User: The target is a fungal (leotiomyceta) protein containing an NADH:ubiquinone oxidoreductase intermediate-associated protein 30 domain.

Target sequence: MEYPTNKQIIFGPDWDLNRWTASDDRVRGGSSVSNLEPTAEGVLFHGNLDIETLGGAGFASQCTVGNDQIWDLTGHDGIELHIVPLDGYRYTFSLTEEIPQQRPEGREQSAVVWEYDFCASETGHEVRLSWKDLKPTYRGKPVEDARPLDLSHIRRFRIMIRSFFGAQQGDFSLNIKSIGLFRESYLDNPSATKESIGRGDKQTEPKKTREKKRWLPNCCPS

Starting minibinder: MSKFSSKEEIFMEAWQLYQYASNLLMDEDISEKSIKKIRKLIKMLYKFLKENFPGYVDEELKKER

Where does the binder sit?

Expert: Its three helices and a loop meet a site rich in arginines and glycines. The first helix lies against the target's Phe165, Gly140 and Phe59. The acidic loop after it faces target arginines, including Arg103, Arg107 and Arg139. The second helix follows target residues 53 to 57, and the third reaches 164 to 167. All structures and binding outcomes here are computed, not measured.

User: What do L25D and M26Y do in the first round?

Expert: The binder's Leu25 rests on the target's Arg28 and Leu54, and Met26 on its Phe59, Met160 and Arg162. The variant is expected to be a much weaker binder, with no reliable pose. A charge and a bulky ring may fit this greasy patch poorly. The starting design remains the baseline, which each round builds on.

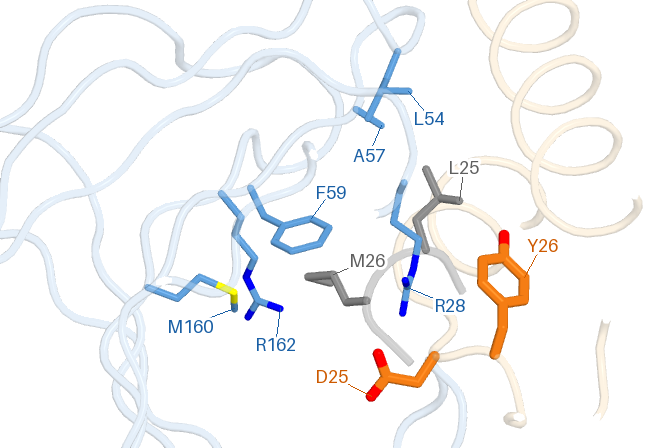
L25D and M26Y, laid onto the earlier pose near target Arg28, Leu54, Phe59 and Met160, with old side chains gray, new ones orange and target residues blue. Throughout, dashed lines are the polar contacts of just the one model drawn; only those that persist from model to model count as bonds in the text.

User: And Y20D with I30Q?

Expert: Tyr20 touches the target's Gly140 and Lys141, and Ile30 its Arg28. Predicted binding is about the same, so neither change is kept. Asp20 forms a salt bridge with Lys141, perhaps offsetting lost packing, while Gln30 only grazes the target's Arg107 and Arg139.

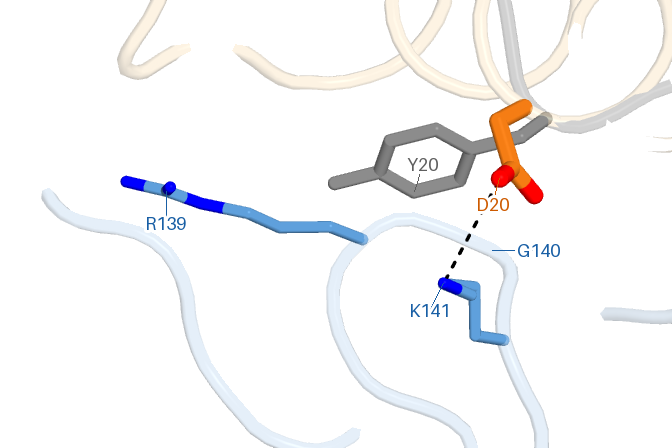
Y20D beside target Arg139, Gly140 and Lys141.

User: What about Y20N with R39F?

Expert: Besides Tyr20, this replaces Arg39, which lies against the target's Leu54. A much weaker binder is expected, and the baseline stands. Asn20 still touches Lys141 and Phe39 still touches Leu54, but the binder's Leu25 and Ile30 lose their packing on target Arg28, a possible cause.

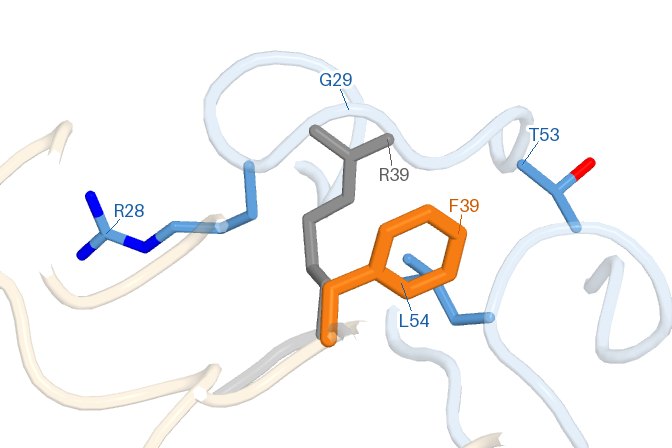
R39F near target Arg28, Thr53 and Leu54.

User: How do N23I and K43T fare?

Expert: Asn23 touches the target's Phe165 and hydrogen-bonds to its Gly140 backbone, while Lys43 bonds to its Thr53 backbone. This design is expected to bind much more weakly and is dropped. No dependable pose emerges, so the cause is uncertain, though isoleucine cannot make that bond and threonine may be too short.

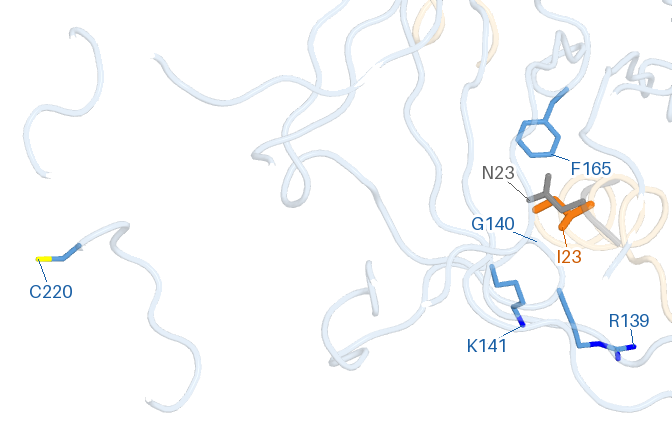
N23I near target Gly140, Lys141 and Phe165.

User: What follows from I42V and R65S?

Expert: Ile42 sits on the target's Gly55 and Ala57, and Arg65 has no steady partner. The pair is expected to give a weaker binder and is set aside. Ser65 makes a backbone hydrogen bond with target Cys219, but the shorter Val42 only brushes the surface. The binder's Glu28 also loses its salt bridges to target Arg156 and Arg158, which may contribute.

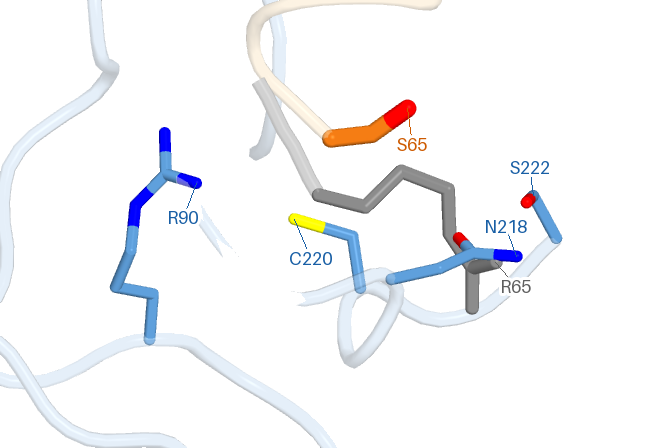
R65S near target Arg90, Asn218 and Cys220.

User: What about I30L and L61Q?

Expert: Ile30 leans on the target's Arg28, and Leu61 on its Gly166 and Ala167. The result is expected to be a stronger binder and becomes the baseline. Leu30 keeps its contact, while Gln61 keeps the packing and adds hydrogen bonds to the target's Phe165 and Gly166 backbone. An amide suits exposed backbone, a plausible explanation, though the changes are not separated.

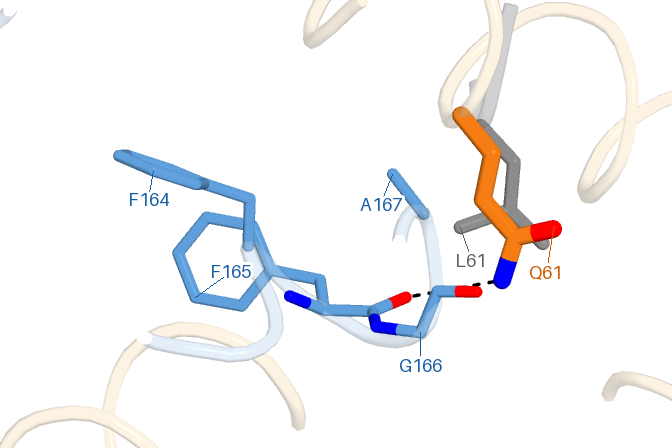
L61Q beside target Phe165, Gly166 and Ala167.

User: How do D29L and Q61N compare with that?

Expert: Asp29 forms salt bridges with the target's Arg103, Arg107 and Arg139, and Gln61 holds the backbone bonds just described. The prediction is a much weaker binder, so both are discarded. Leu29 touches target Pro100, Glu108 and Gln109 but cannot pair with arginines, and Asn61 only rests on Ala167. Losing polar contacts in both places probably hurts.

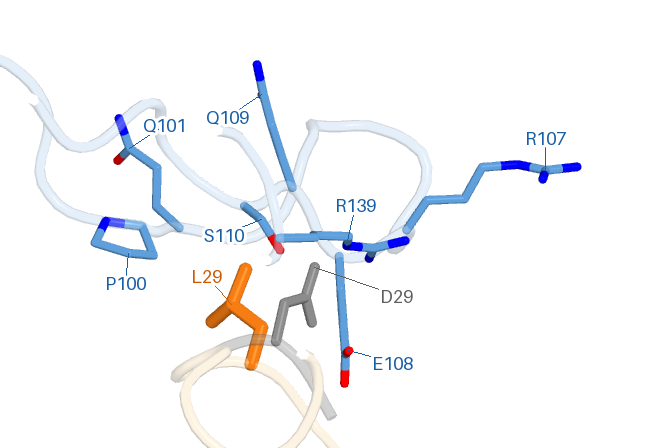
D29L among target Pro100, Arg107, Gln109 and Arg139.

User: And Q61N with S2K?

Expert: Ser2 has no steady contact, while Gln61 bonds to the target's Phe165 and Gly166. This one is expected to be a weaker binder and is not kept. Lys2 finds no partner, and Asn61 bonds only to Gly166, probably for lack of reach. The milder drop suggests that D29L carries its own cost in the previous round.

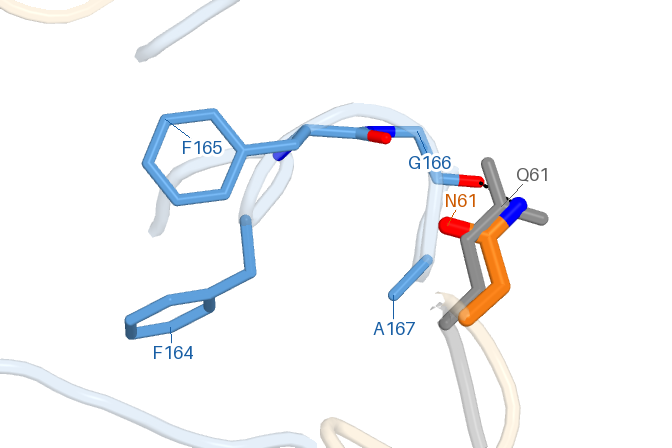
Q61N beside target Phe165, Gly166 and Ala167.

User: What happens with Q61L and R65E?

Expert: In this baseline, Arg65 hydrogen-bonds to the target's Ala167 backbone, next to Gln61's partners. Weaker binding is expected, leaving the baseline in place. Leu61 merely touches Ala167, and Glu65 skims target Cys220. Neither side chain can donate a hydrogen bond, which likely matters along this loop.

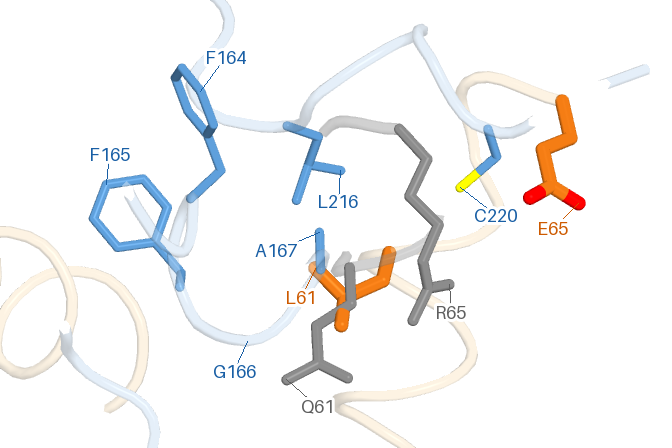
Q61L and R65E near target Gly166, Ala167 and Cys220.

User: What about E28R and K63R?

Expert: The binder's Glu28 pairs with target Arg158 but sits near the like-charged Glu108. Lys63 has no stable contact. The variant is expected to be an equally strong binder, roughly, and is not adopted. The new arginine at 28 pairs with Glu108 but approaches target Arg156, apparently trading one repulsion for another. Arg63 lies near the target's similarly charged Arg214.

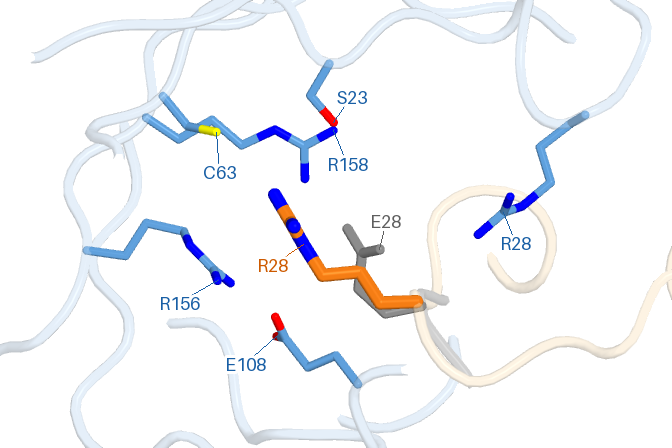
E28R near target Glu108, Arg156 and Arg158.

User: And L25A with L30V?

Expert: Both leucines press on the target's Arg28, and Leu25 also on its Leu54. The design is expected to be a weaker binder, so the leucines stay. Ala25 hardly reaches Arg28, and Val30 makes a backbone hydrogen bond to it in place of packing. Smaller side chains probably cover the arginine's long stem less well.

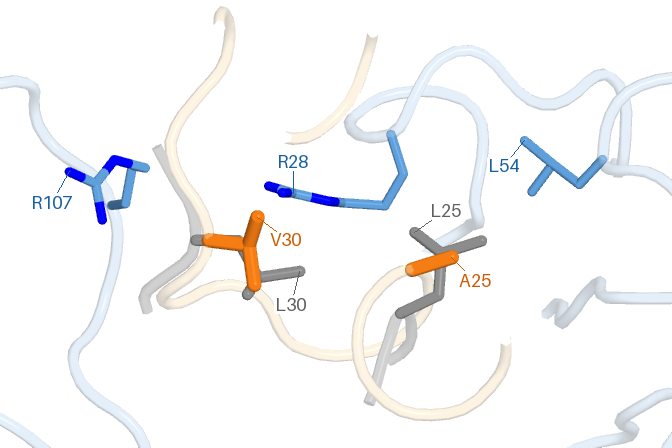
L25A and L30V near target Arg28, Leu54 and Arg107.

User: What do W15D and Y46T do?

Expert: Trp15 lies on the target's Phe165, and Tyr46 over its Gly55 and Gly56. A much weaker binder is predicted, and neither carries forward. Asp15 has no lasting contact, Thr46 bonds to the Gly55 backbone, and the pose shifts, costing Gln61 its hydrogen bonds. Broad rings may help seat the binder on these surfaces.

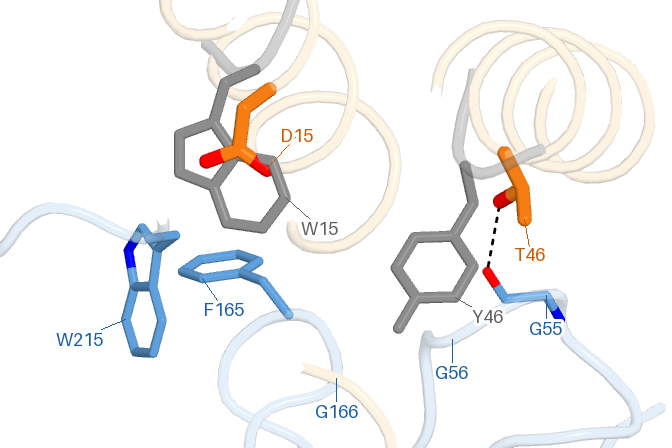
Y46T and W15D near target Gly55, Gly56 and Phe165.

User: How about L25A with E28L?

Expert: Leu25 covers the target's Arg28 and Leu54, while the binder's Glu28 pairs with target Arg158. This combination is expected to bind much more weakly and is dropped. Ala25 loses steady contact, Leu28 just grazes target Arg107, and the first helix loses other packing. The larger drop than with L25A and L30V hints that position 28 prefers a charge.

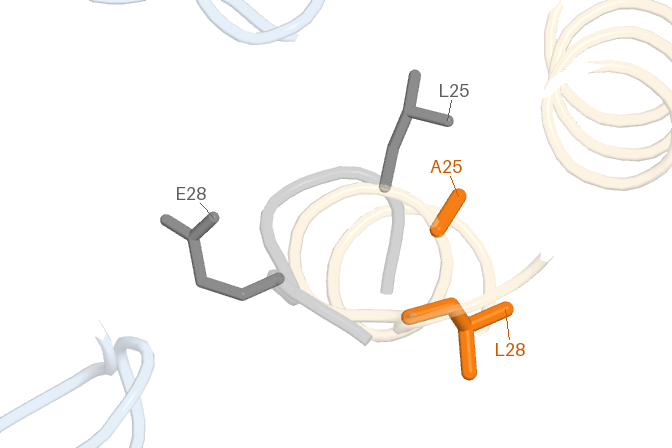
E28L and L25A, with the old binder laid onto the new pose and no target residue near enough to draw.

User: And M26I with D29Y?

Expert: Met26 sits against the target's Phe59, Met160 and Arg162, and Asp29 among its arginines. The expectation is a weaker binder, so the baseline holds. Ile26 keeps the same partners, while Tyr29 touches target Ile99, Pro100 and Ser110 without salt bridges. The lost charge is the likelier cause.

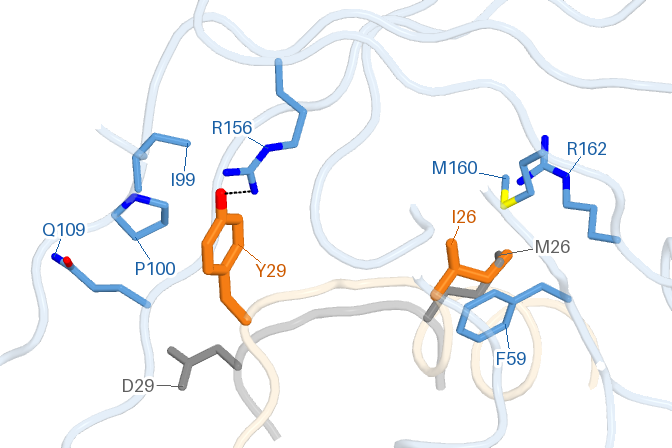
D29Y and M26I near target Phe59, Ile99, Pro100 and Met160.

User: What comes of N23L and Q61T?

Expert: Asn23 now simply rests on the target's Gly140 and Phe165, while Gln61 bonds to its backbone. The variant is expected to be a much weaker binder and is left behind. Both new residues keep the packing, but Thr61 makes no hydrogen bonds. That probably contributes, and the contacts leave Leu23's share unclear.

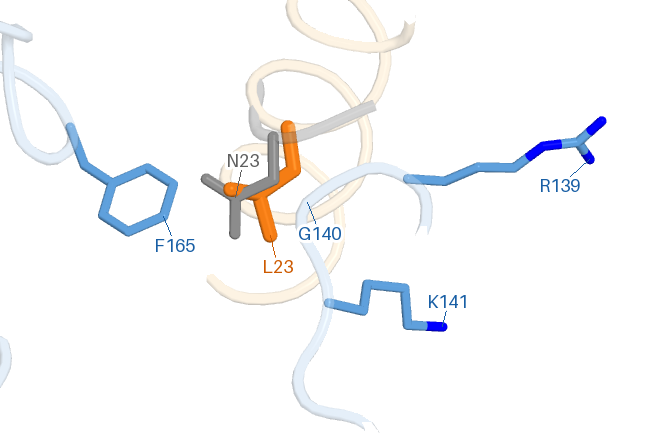
N23L near target Gly140, Lys141 and Phe165.

User: What about I42V with E64Y?

Expert: Ile42 contacts the target's Gly55 and Ala57. Glu64 forms a salt bridge with its Arg90 and touches Phe164, Phe165 and Ala167. Binding is expected to be essentially unchanged, and the baseline stays. Tyr64 loses the salt bridge but keeps the packing and a backbone bond to Arg90, while Val42 again makes only glancing contact. Opposing effects could be cancelling.

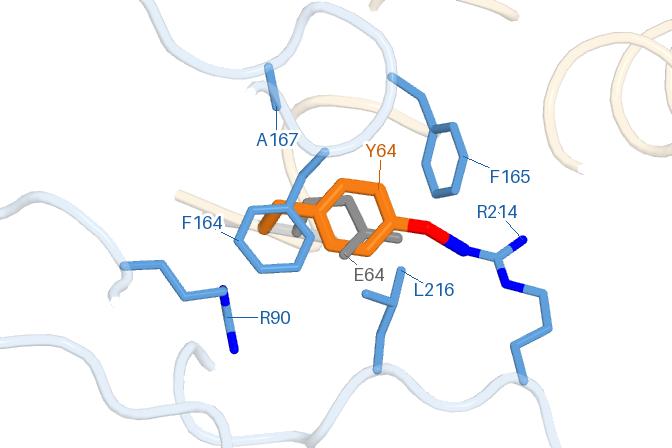
E64Y near target Arg90, Phe164 and Phe165.

User: And E64Y with S34E?

Expert: Ser34, in the second helix, has no steady contact, and Glu64 has the partners just described. This design is expected to be a stronger binder and becomes the baseline. Tyr64 sits as in the previous round, Glu34 finds no partner, and the binder's Asp29 gains contacts with target Arg103 and Arg139. The ring may suit the phenylalanines, or the acid the site's positive charge, but neither change is isolated.

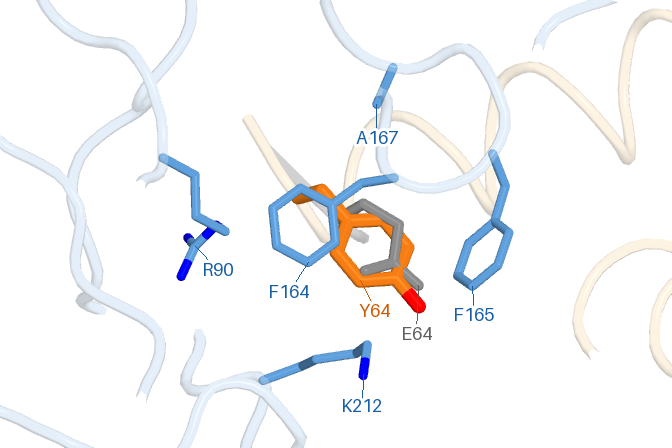
E64Y near target Arg90, Phe164, Phe165 and Ala167.

User: How do N23D and I42M fare?

Expert: Asn23 touches the target's Gly140 and Phe165, and Ile42 its Gly55 and Ala57. A much weaker binder is expected, so neither is retained. Asp23 keeps its neighbours but puts a charge against an aromatic ring, and Met42 touches only Ala57. Either could be responsible.

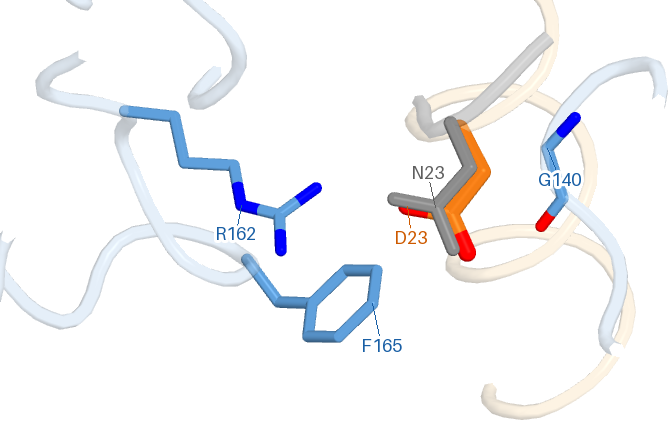
N23D near target Gly140, Arg162 and Phe165.

User: Which design is best overall?

Expert: The one carrying I30L, S34E, L61Q and E64Y. It is expected to be a much stronger binder than the start, with a confidently predicted interface.

Final sequence: MSKFSSKEEIFMEAWQLYQYASNLLMDEDLSEKEIKKIRKLIKMLYKFLKENFPGYVDEEQKKYR

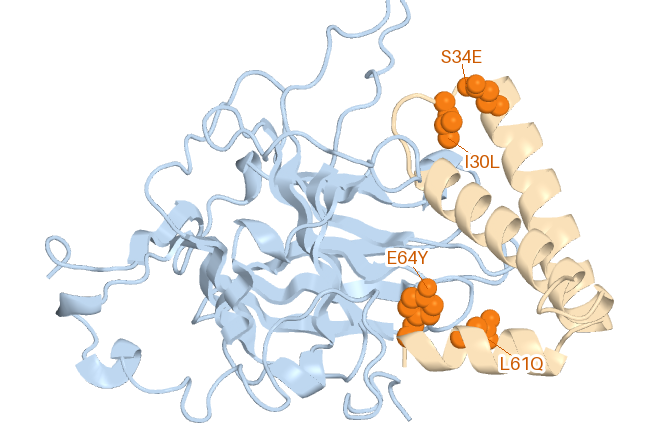
The final complex, with the target pale blue, the binder pale orange and side chains that differ from the start as orange spheres.

User: So what does this target want from a binder?

Expert: The predictions favor hydrophobic side chains at binder positions 25, 26, 30 and 42, covering the target's Arg28, Leu54, Phe59 and Ala57. They favor rings at 15 and 46, against its Phe165 and glycine loop, and accommodate one at 64. Among polar positions, they favor an acid at 29 for the arginine cluster, and glutamine at 61 and arginine at 65 to bond to the target's backbone. Asn23, Arg39 and Lys43 look worth keeping, while position 20 accepts an acid and 28 either charge.

Every round pairs changes, so single-position lessons are inferences. Still, the models argue against shrinking Leu25 or the rings, replacing Asn23, shortening Gln61 or removing the charge from Asp29.